Designing a minibinder for a Legionella 2H phosphoesterase

The target is a Swiss Army Knife 2H phosphoesterase domain-containing protein from Legionella, possibly a single domain of it.

Target sequence: MKTPIITPLKTPKLMEIAAELPLQGTLAMSTNKLVYLDIDNDYIYRLYPLLDLPLIKKPDYFNSGGIGAHISIIYPEEHESLIINQLGNCYYFTVQNFVSAQFEHKTYYALLVKSFPLLQLRQRYGLPDYLNFKGYKISFHITIAKSVQLNC

Starting binder, 66 residues: SELEALLAEASQIYGFDFSEYRGRPTAEQLEKLFDLLAKYYGEQGDARKLREADDAAERYFRALQQ

Folding the sequences together gives this model.
Amino acid sequence: MKTPIITPLKTPKLMEIAAELPLQGTLAMSTNKLVYLDIDNDYIYRLYPLLDLPLIKKPDYFNSGGIGAHISIIYPEEHESLIINQLGNCYYFTVQNFVSAQFEHKTYYALLVKSFPLLQLRQRYGLPDYLNFKGYKISFHITIAKSVQLNC
Amino acid sequence: SELEALLAEASQIYGFDFSEYRGRPTAEQLEKLFDLLAKYYGEQGDARKLREADDAAERYFRALQQ
């Protein structure tokens, strides 16, 4: 299993503003079977403008029909035919730090978050303490931005 | 003890007697205790206390699994 290259970023103003944002969300499932925590869109709207980075864009799920700001809890490839009984429940989390996460051809810029109750939710369904995203081992996070692909 | 402090804190916040949780609380009692603390501090926006409660929950539940 692969891991992305995680680099902490020194962004004190971003972290100051993040500390003002709600620390809760509602568990939901997308049409593509992503189990996610639906959180305040201000995580994107207020934090993305603070990034002074070249060649970045907002995550795609802010387009029409997208799910908005969220924390991925269980990826579609991590479950088959699971019935998630906790949909609609409220969960709390804390924000740890802001990082860049470099995958093979793309970089994501994200807040790392912690929530033991959400780990317990994964454990209830027989899942490990880490998430499996496209073969990468990762932790809970809020994606704020991603790199722009110039090679089109 | 840390557990006694957490029980006193929850009792002060919610006005309930949590003394039956003393000693060796069940997994259900621990889950309720930490759910109540997280709800309170999360609603207050107290990130530091929420993180302290979350870290404590992880320690106590992992200890139950040993």
């Amino acid at each position: 299993m692969k891991t992305p290259i995680i680099t902490p970023l020194k962004t004190p103003k971003l972290m100051e503003i993040a500390a003002e944002l709600p620390l809760q969300g509602t568990l939901a499932m997308s049409t593509n079977k992503l189990v996610y925590l639906d959180i305040d869109n201000d995580y994107i709207y207020r934090l993305y403008p603070l990034l002074d980075l070249p060649l970045i864009k907002k995550p795609d799920y802010f387009n029409s029909g997208g799910i908005g700001a969220h924390i991925s809890i269980i990826y579609p490839e991590e479950h088959e035919s699971l019935i998630i009984n906790q949909l609609g429940n409220c969960y709390y989390f804390t924000v740890q730090n802001f990082v860049s996460a470099q995958f093979e051809h793309k970089t994501y810029y994200a807040l790392l978050v912690k929530s033991f109750p959400l780990l317990q939710l994964r454990q209830r369904y027989g899942l490990p303490d880490y998430l499996n995203f496209k073969g990468y081992k990762i932790s809970f996070h809020i994606t704020i931005a991603k790199s722009v692909q110039l090679n089109c | 003890s840390e557990l006694e402090a957490l029980l006193a804190e929850a009792s002060q916040i919610y006005g309930f007697d949590f003394s039956e949780y003393r000693g060796r609380p069940t997994a259900e009692q621990l889950e309720k205790l930490f759910d109540l603390l997280a709800k309170y501090y999360g609603e207050q926006g107290d990130a530091r206390k929420l993180r302290e409660a979350d870290d404590a929950a992880e320690r106590y539940f992992r200890a139950l699994q040993q």

The site spans the target's strand residues Y92, T94 and Q96, a helix bearing F116, and nearby loops. The starting binder meets it through helix 3. All structures and binding effects here come from computation rather than measurement.

1. What do A47V/D54R/Q65L do together on helix 3? Result: Predicted binding is much weaker, with no reliable pose. Binder A47 and Q65 only graze the target, whereas D54 rests against target S115 and F116 and hydrogen-bonds to the F116 backbone. A long, positive arginine seems a poor substitute, but the three mutations cannot be judged separately.

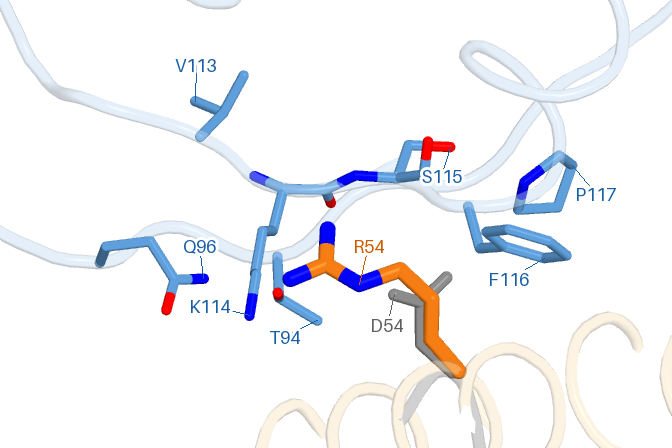
D54R overlaid on the earlier pose near target K114, S115 and F116, with the old side chain gray, the new one orange and target residues blue. Here and below, any dashes link polar atoms that lie close in one sampled model; a bond that most other predictions lack is treated as absent in the text.

2. How does A27D, on helix 2, fare? Result: It makes predicted binding weaker. Neither alanine nor aspartate holds a steady contact with the target, so contacts do not explain the loss.

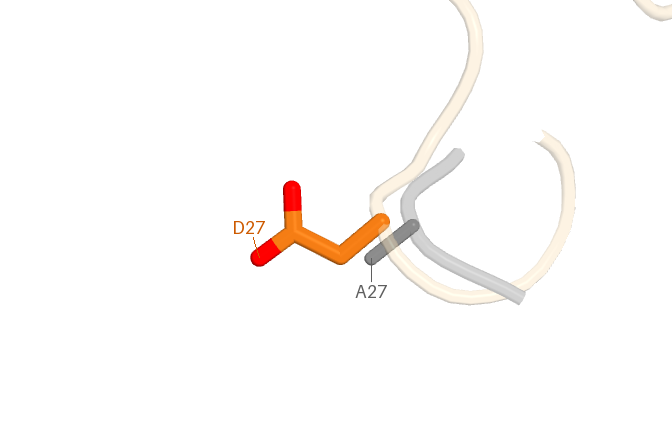
A27D, with no target residue close enough to draw.

3. What follows from D54E, which lengthens an acidic side chain? Result: Predicted binding becomes much weaker, and no dependable pose emerges. Glutamate keeps the charge but adds a carbon. The binder's hydrogen bond to the target's F116 backbone probably depends on aspartate's shorter reach.

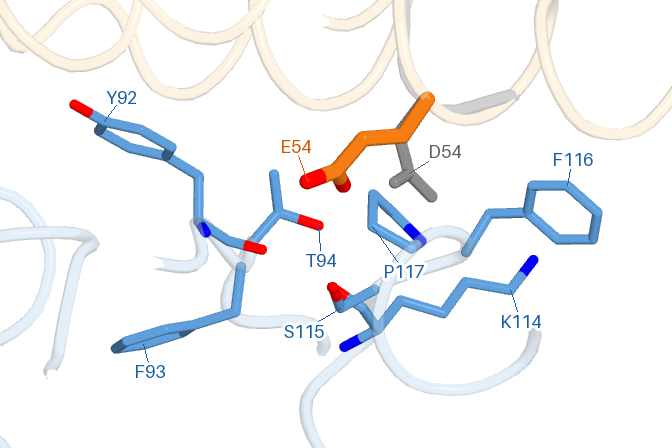
D54E overlaid on the earlier pose near target K114, S115 and F116.

4. What about A10G, in helix 1? Result: Here predicted binding is far weaker, and the binder's placement is uncertain. Binder A10 has no lasting target contact. Glycine favors helices less than alanine does, so the mutation may unsettle the binder's own fold.

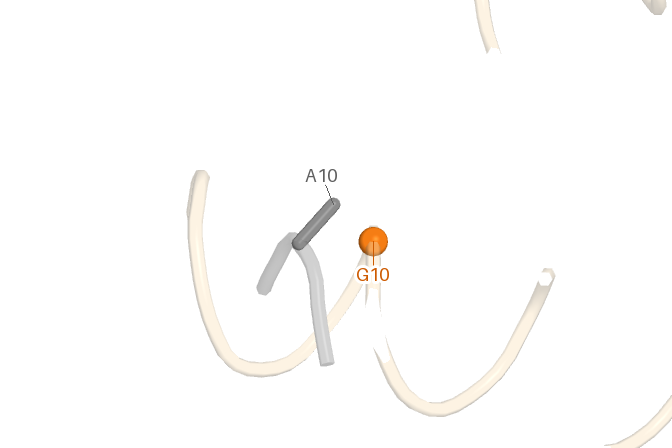
A10G, with no target residue within drawing range.

5. Where does R51H, on helix 3, take the design? Result: To much weaker predicted binding, without a trustworthy pose. Binder R51 lies against target T94 and hydrogen-bonds to Q96. The shorter, stiffer histidine may be unable to reproduce that arrangement.

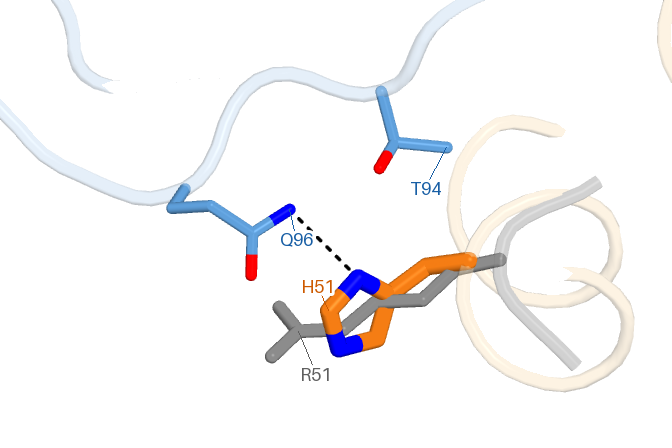
R51H beside target T94 and Q96.

6. What happens with Y40H, on helix 2? Result: Predicted binding is stronger, and this variant becomes the best design so far. Neither ring touches the target consistently, so the gain is presumably indirect.

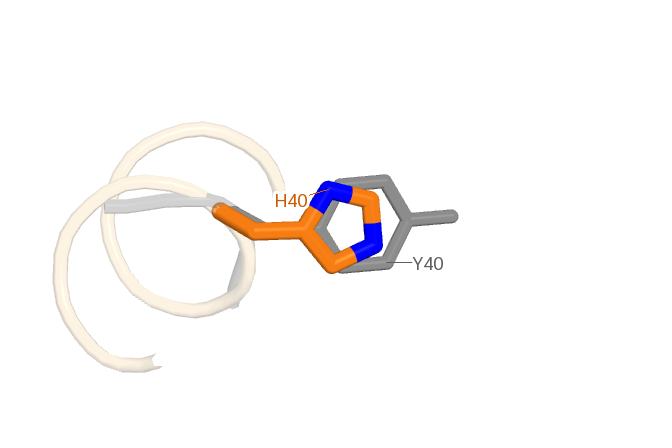
Y40H, with no target residue near enough to show.

7. With Y40H carried forward, how do E43M/R51A/Q65E fare? Result: The trio leaves predicted binding much weaker and the pose unresolved. In the best design so far, binder E43 packs against and hydrogen-bonds to target Y92, R51 bonds to the V95 backbone, and Q65 bonds to Q123. All three polar links are altered at once, so none can be singled out.

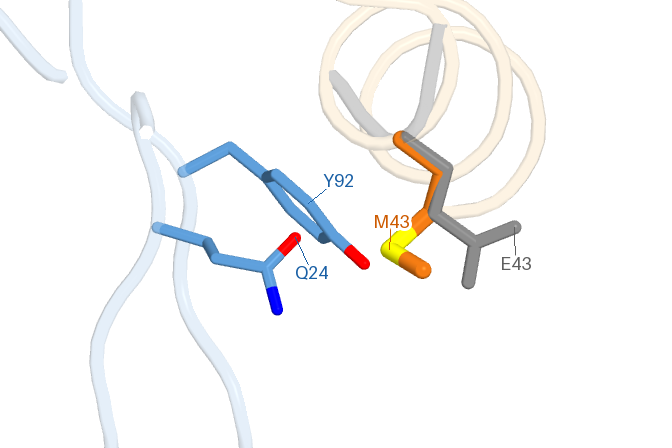
E43M overlaid on the earlier pose beside target Q24 and Y92.

8. What do K39L/R51E/Q65M bring? Result: Much weaker predicted binding, with no convincing pose. Binder K39 had rested on target Y92, while R51 and Q65 made the bonds just described. Glutamate cannot donate a hydrogen bond as arginine does, and methionine lacks glutamine's amide, though their separate effects are unknown.

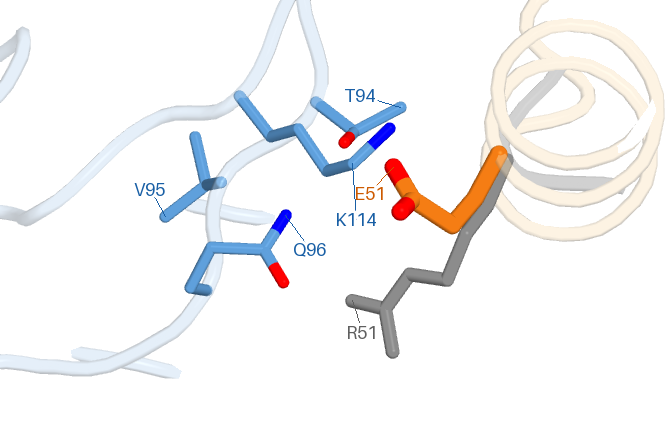
R51E overlaid on the earlier pose near target T94, V95, Q96 and K114.

9. How do D35M/G42V/F61W, across helices 2 and 3, change things? Result: Together they make predicted binding stronger, and all three are kept. Binder M35 packs against target Y92 and P117, where aspartate had no steady contact. V42 settles onto Y92, which glycine only brushed. W61 keeps phenylalanine's contact with F116 and trades Q120 for Q123, where its ring NH allows a hydrogen bond.

Elsewhere, binder L30 and F34 now meet target F116, and F34 also meets P117. Binder E43 and L50 leave Y92, and D54 loses a salt bridge to target K114. Broader nonpolar coverage by helix 2 plausibly outweighs these losses, but no one mutation can take the credit.

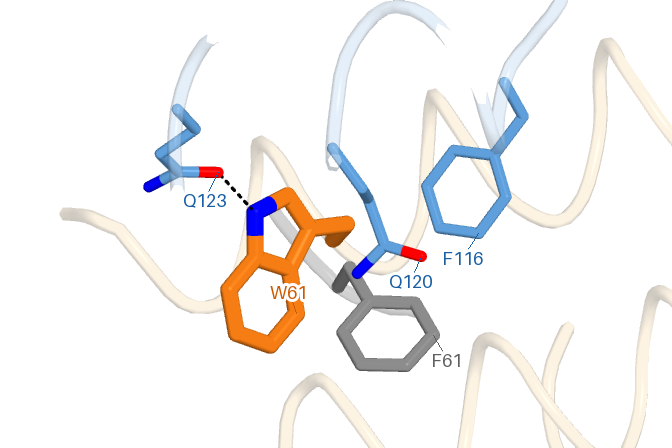
F61W with target F116, Q120 and Q123.

10. From this new best design so far, what does A38G do? Result: Predicted binding turns weaker. Binder A38 sits against target Y92, which glycine scarcely reaches. The methyl group likely fills a small gap while also supporting the helix.

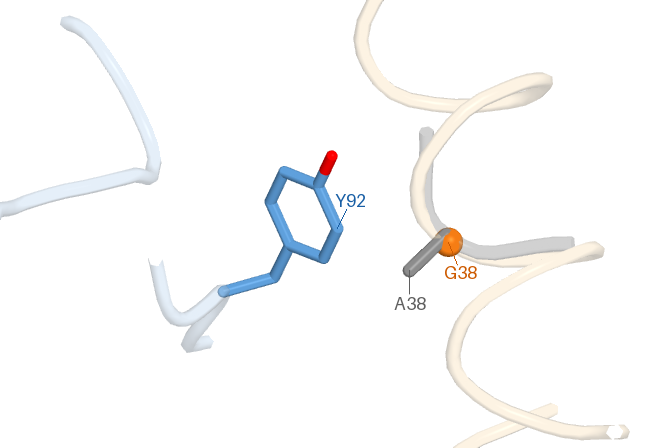
A38G beside target Y92.

11. And V42W, one turn further along? Result: Predicted binding ends up much weaker. Tryptophan retains valine's contact with target Y92 and adds L23 and Q24, while binder E31 gains P117 and W61 gains Q120. More contact need not mean a better fit, and the large ring may strain how the helices sit.

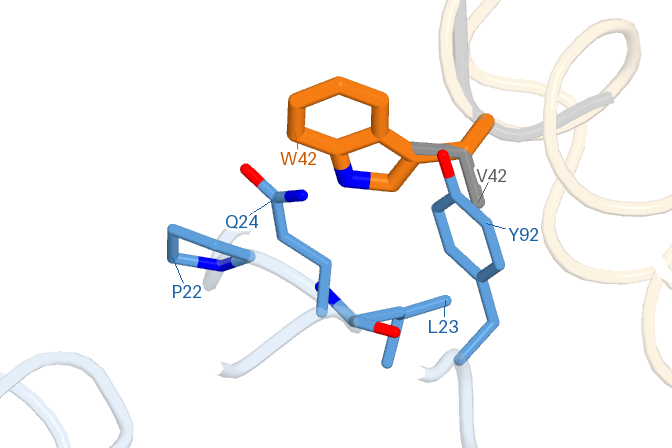
V42W among target P22, L23, Q24 and Y92.

12. What is the effect of D55E, on helix 3? Result: Predicted binding is essentially unchanged, and the mutation is not kept. The binder's salt bridge from D55 to target K114 gives way to a glancing contact with Q96. Binder E58 also loses its bridge to K114, and W61 its packing against Q123. These links appear dispensable here.

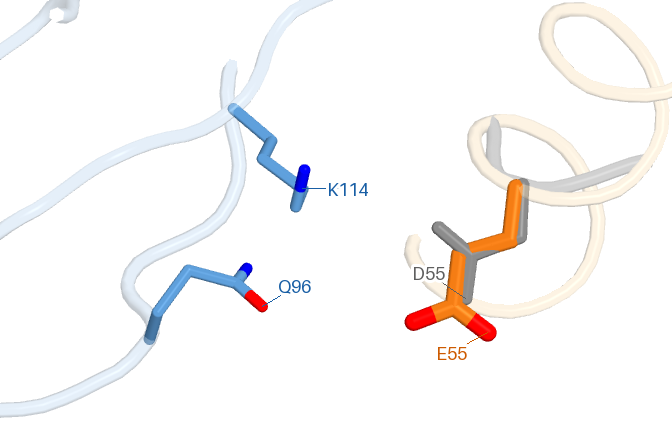
D55E near target Q96 and K114.

13. How does A27D behave in the present design? Result: This time predicted binding is stronger, giving a new best design so far. Binder residue 27 hydrogen-bonds through its backbone to target Q120 both before and after, while W61 adds packing against L119 and Q120. The contrast with trial 2 suggests that aspartate helps only once this end of helix 2 engages the target, perhaps by adjusting its position.

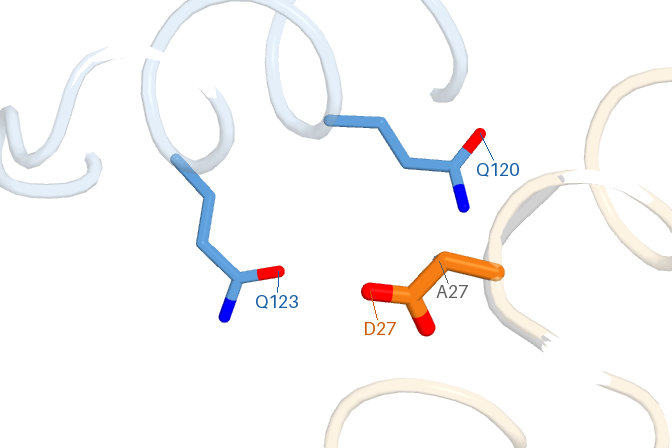
A27D near target Q120 and Q123.

14. With D27 in place, what comes of L30N/F34L/D54E? Result: Predicted binding is far weaker, and no pose is credible. All three original binder residues touch target F116, with F34 also covering P117 and D54 holding its backbone bond. A polar asparagine and a smaller leucine may cover this patch poorly, but D54E was damaging alone in trial 3 and could account for the loss.

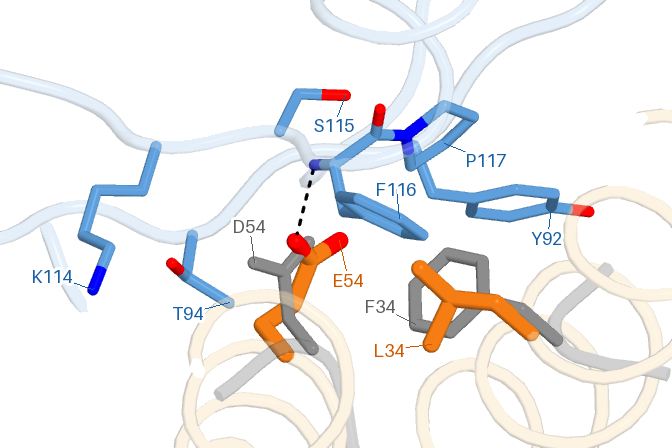
D54E and F34L overlaid or shown in close-up near target Y92, S115, F116 and P117.

15. What about F18E/K39E/R51A? Result: Predicted binding stays about level, and none is carried forward. Binder loop position 18 has no steady target contact, and position 39 only skims Y92, with either side chain. A51 still packs against target T94 but gives up arginine's hydrogen bonds to Q96 and the V95 backbone. Earlier variants replacing R51 fared badly, so the broader interface may now make those bonds less necessary, although the accompanying mutations could mask a cost.

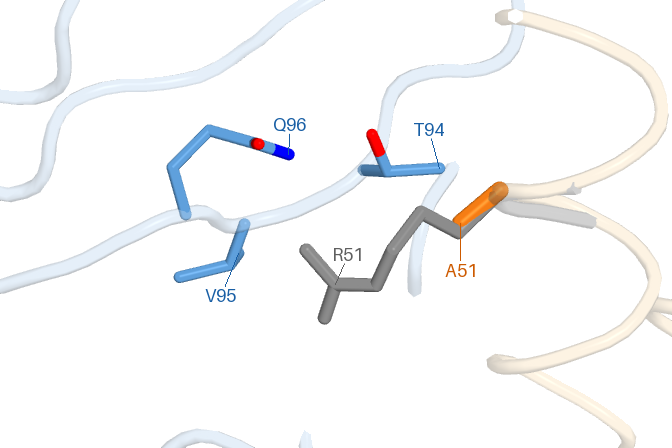
R51A near target T94, V95 and Q96.

16. What does F34W do on helix 2? Result: It makes predicted binding much weaker. Tryptophan touches target F116 and P117 just as phenylalanine does, and binder E31 gains contact with P117. The contacts leave the loss unexplained, though the larger ring may crowd the interface.

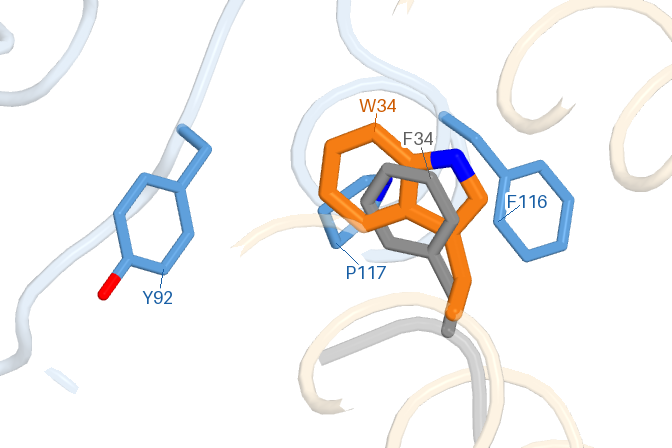
F34W near target Y92, F116 and P117.

The best design overall comes from trial 13 and carries A27D/D35M/Y40H/G42V/F61W. Its modelled interface is confident, and its predicted binding is much stronger than at the start.

Final sequence: SELEALLAEASQIYGFDFSEYRGRPTDEQLEKLFMLLAKHYVEQGDARKLREADDAAERYWRALQQ

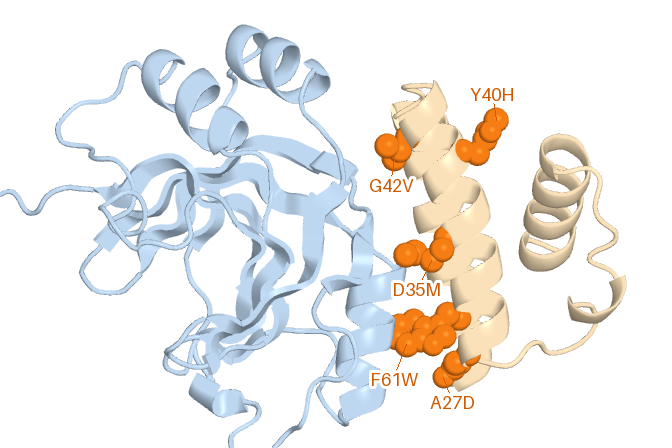
The final complex, with the target pale blue, the binder pale orange and side chains that differ from the start as orange spheres.

What does this target want from a binder? The predictions favor nonpolar coverage of two neighboring patches. Target F116 and P117 take binder L30, F34, M35, A57 and W61, with the tryptophan also reaching L119, Q120 and Q123. Target Y92 takes M35 and the compact A38 and V42, while L50 covers target L23 and T94 alongside.

Among polar binder residues, the clearest preference is for a short aspartate at 54, bonded to the target's F116 backbone. R51 matters in the starting design but seems less essential later. Salt bridges from binder D55 and E58 to target K114 appear optional, and those from E28 to target R124 and R62 to target D129 are untested. H40 helps without steady contact, as does the D27 side chain once helix 2 is engaged. The predictions argue against lengthening residue 54, placing tryptophan at 34 or 42, and putting glycine at 10 or 38.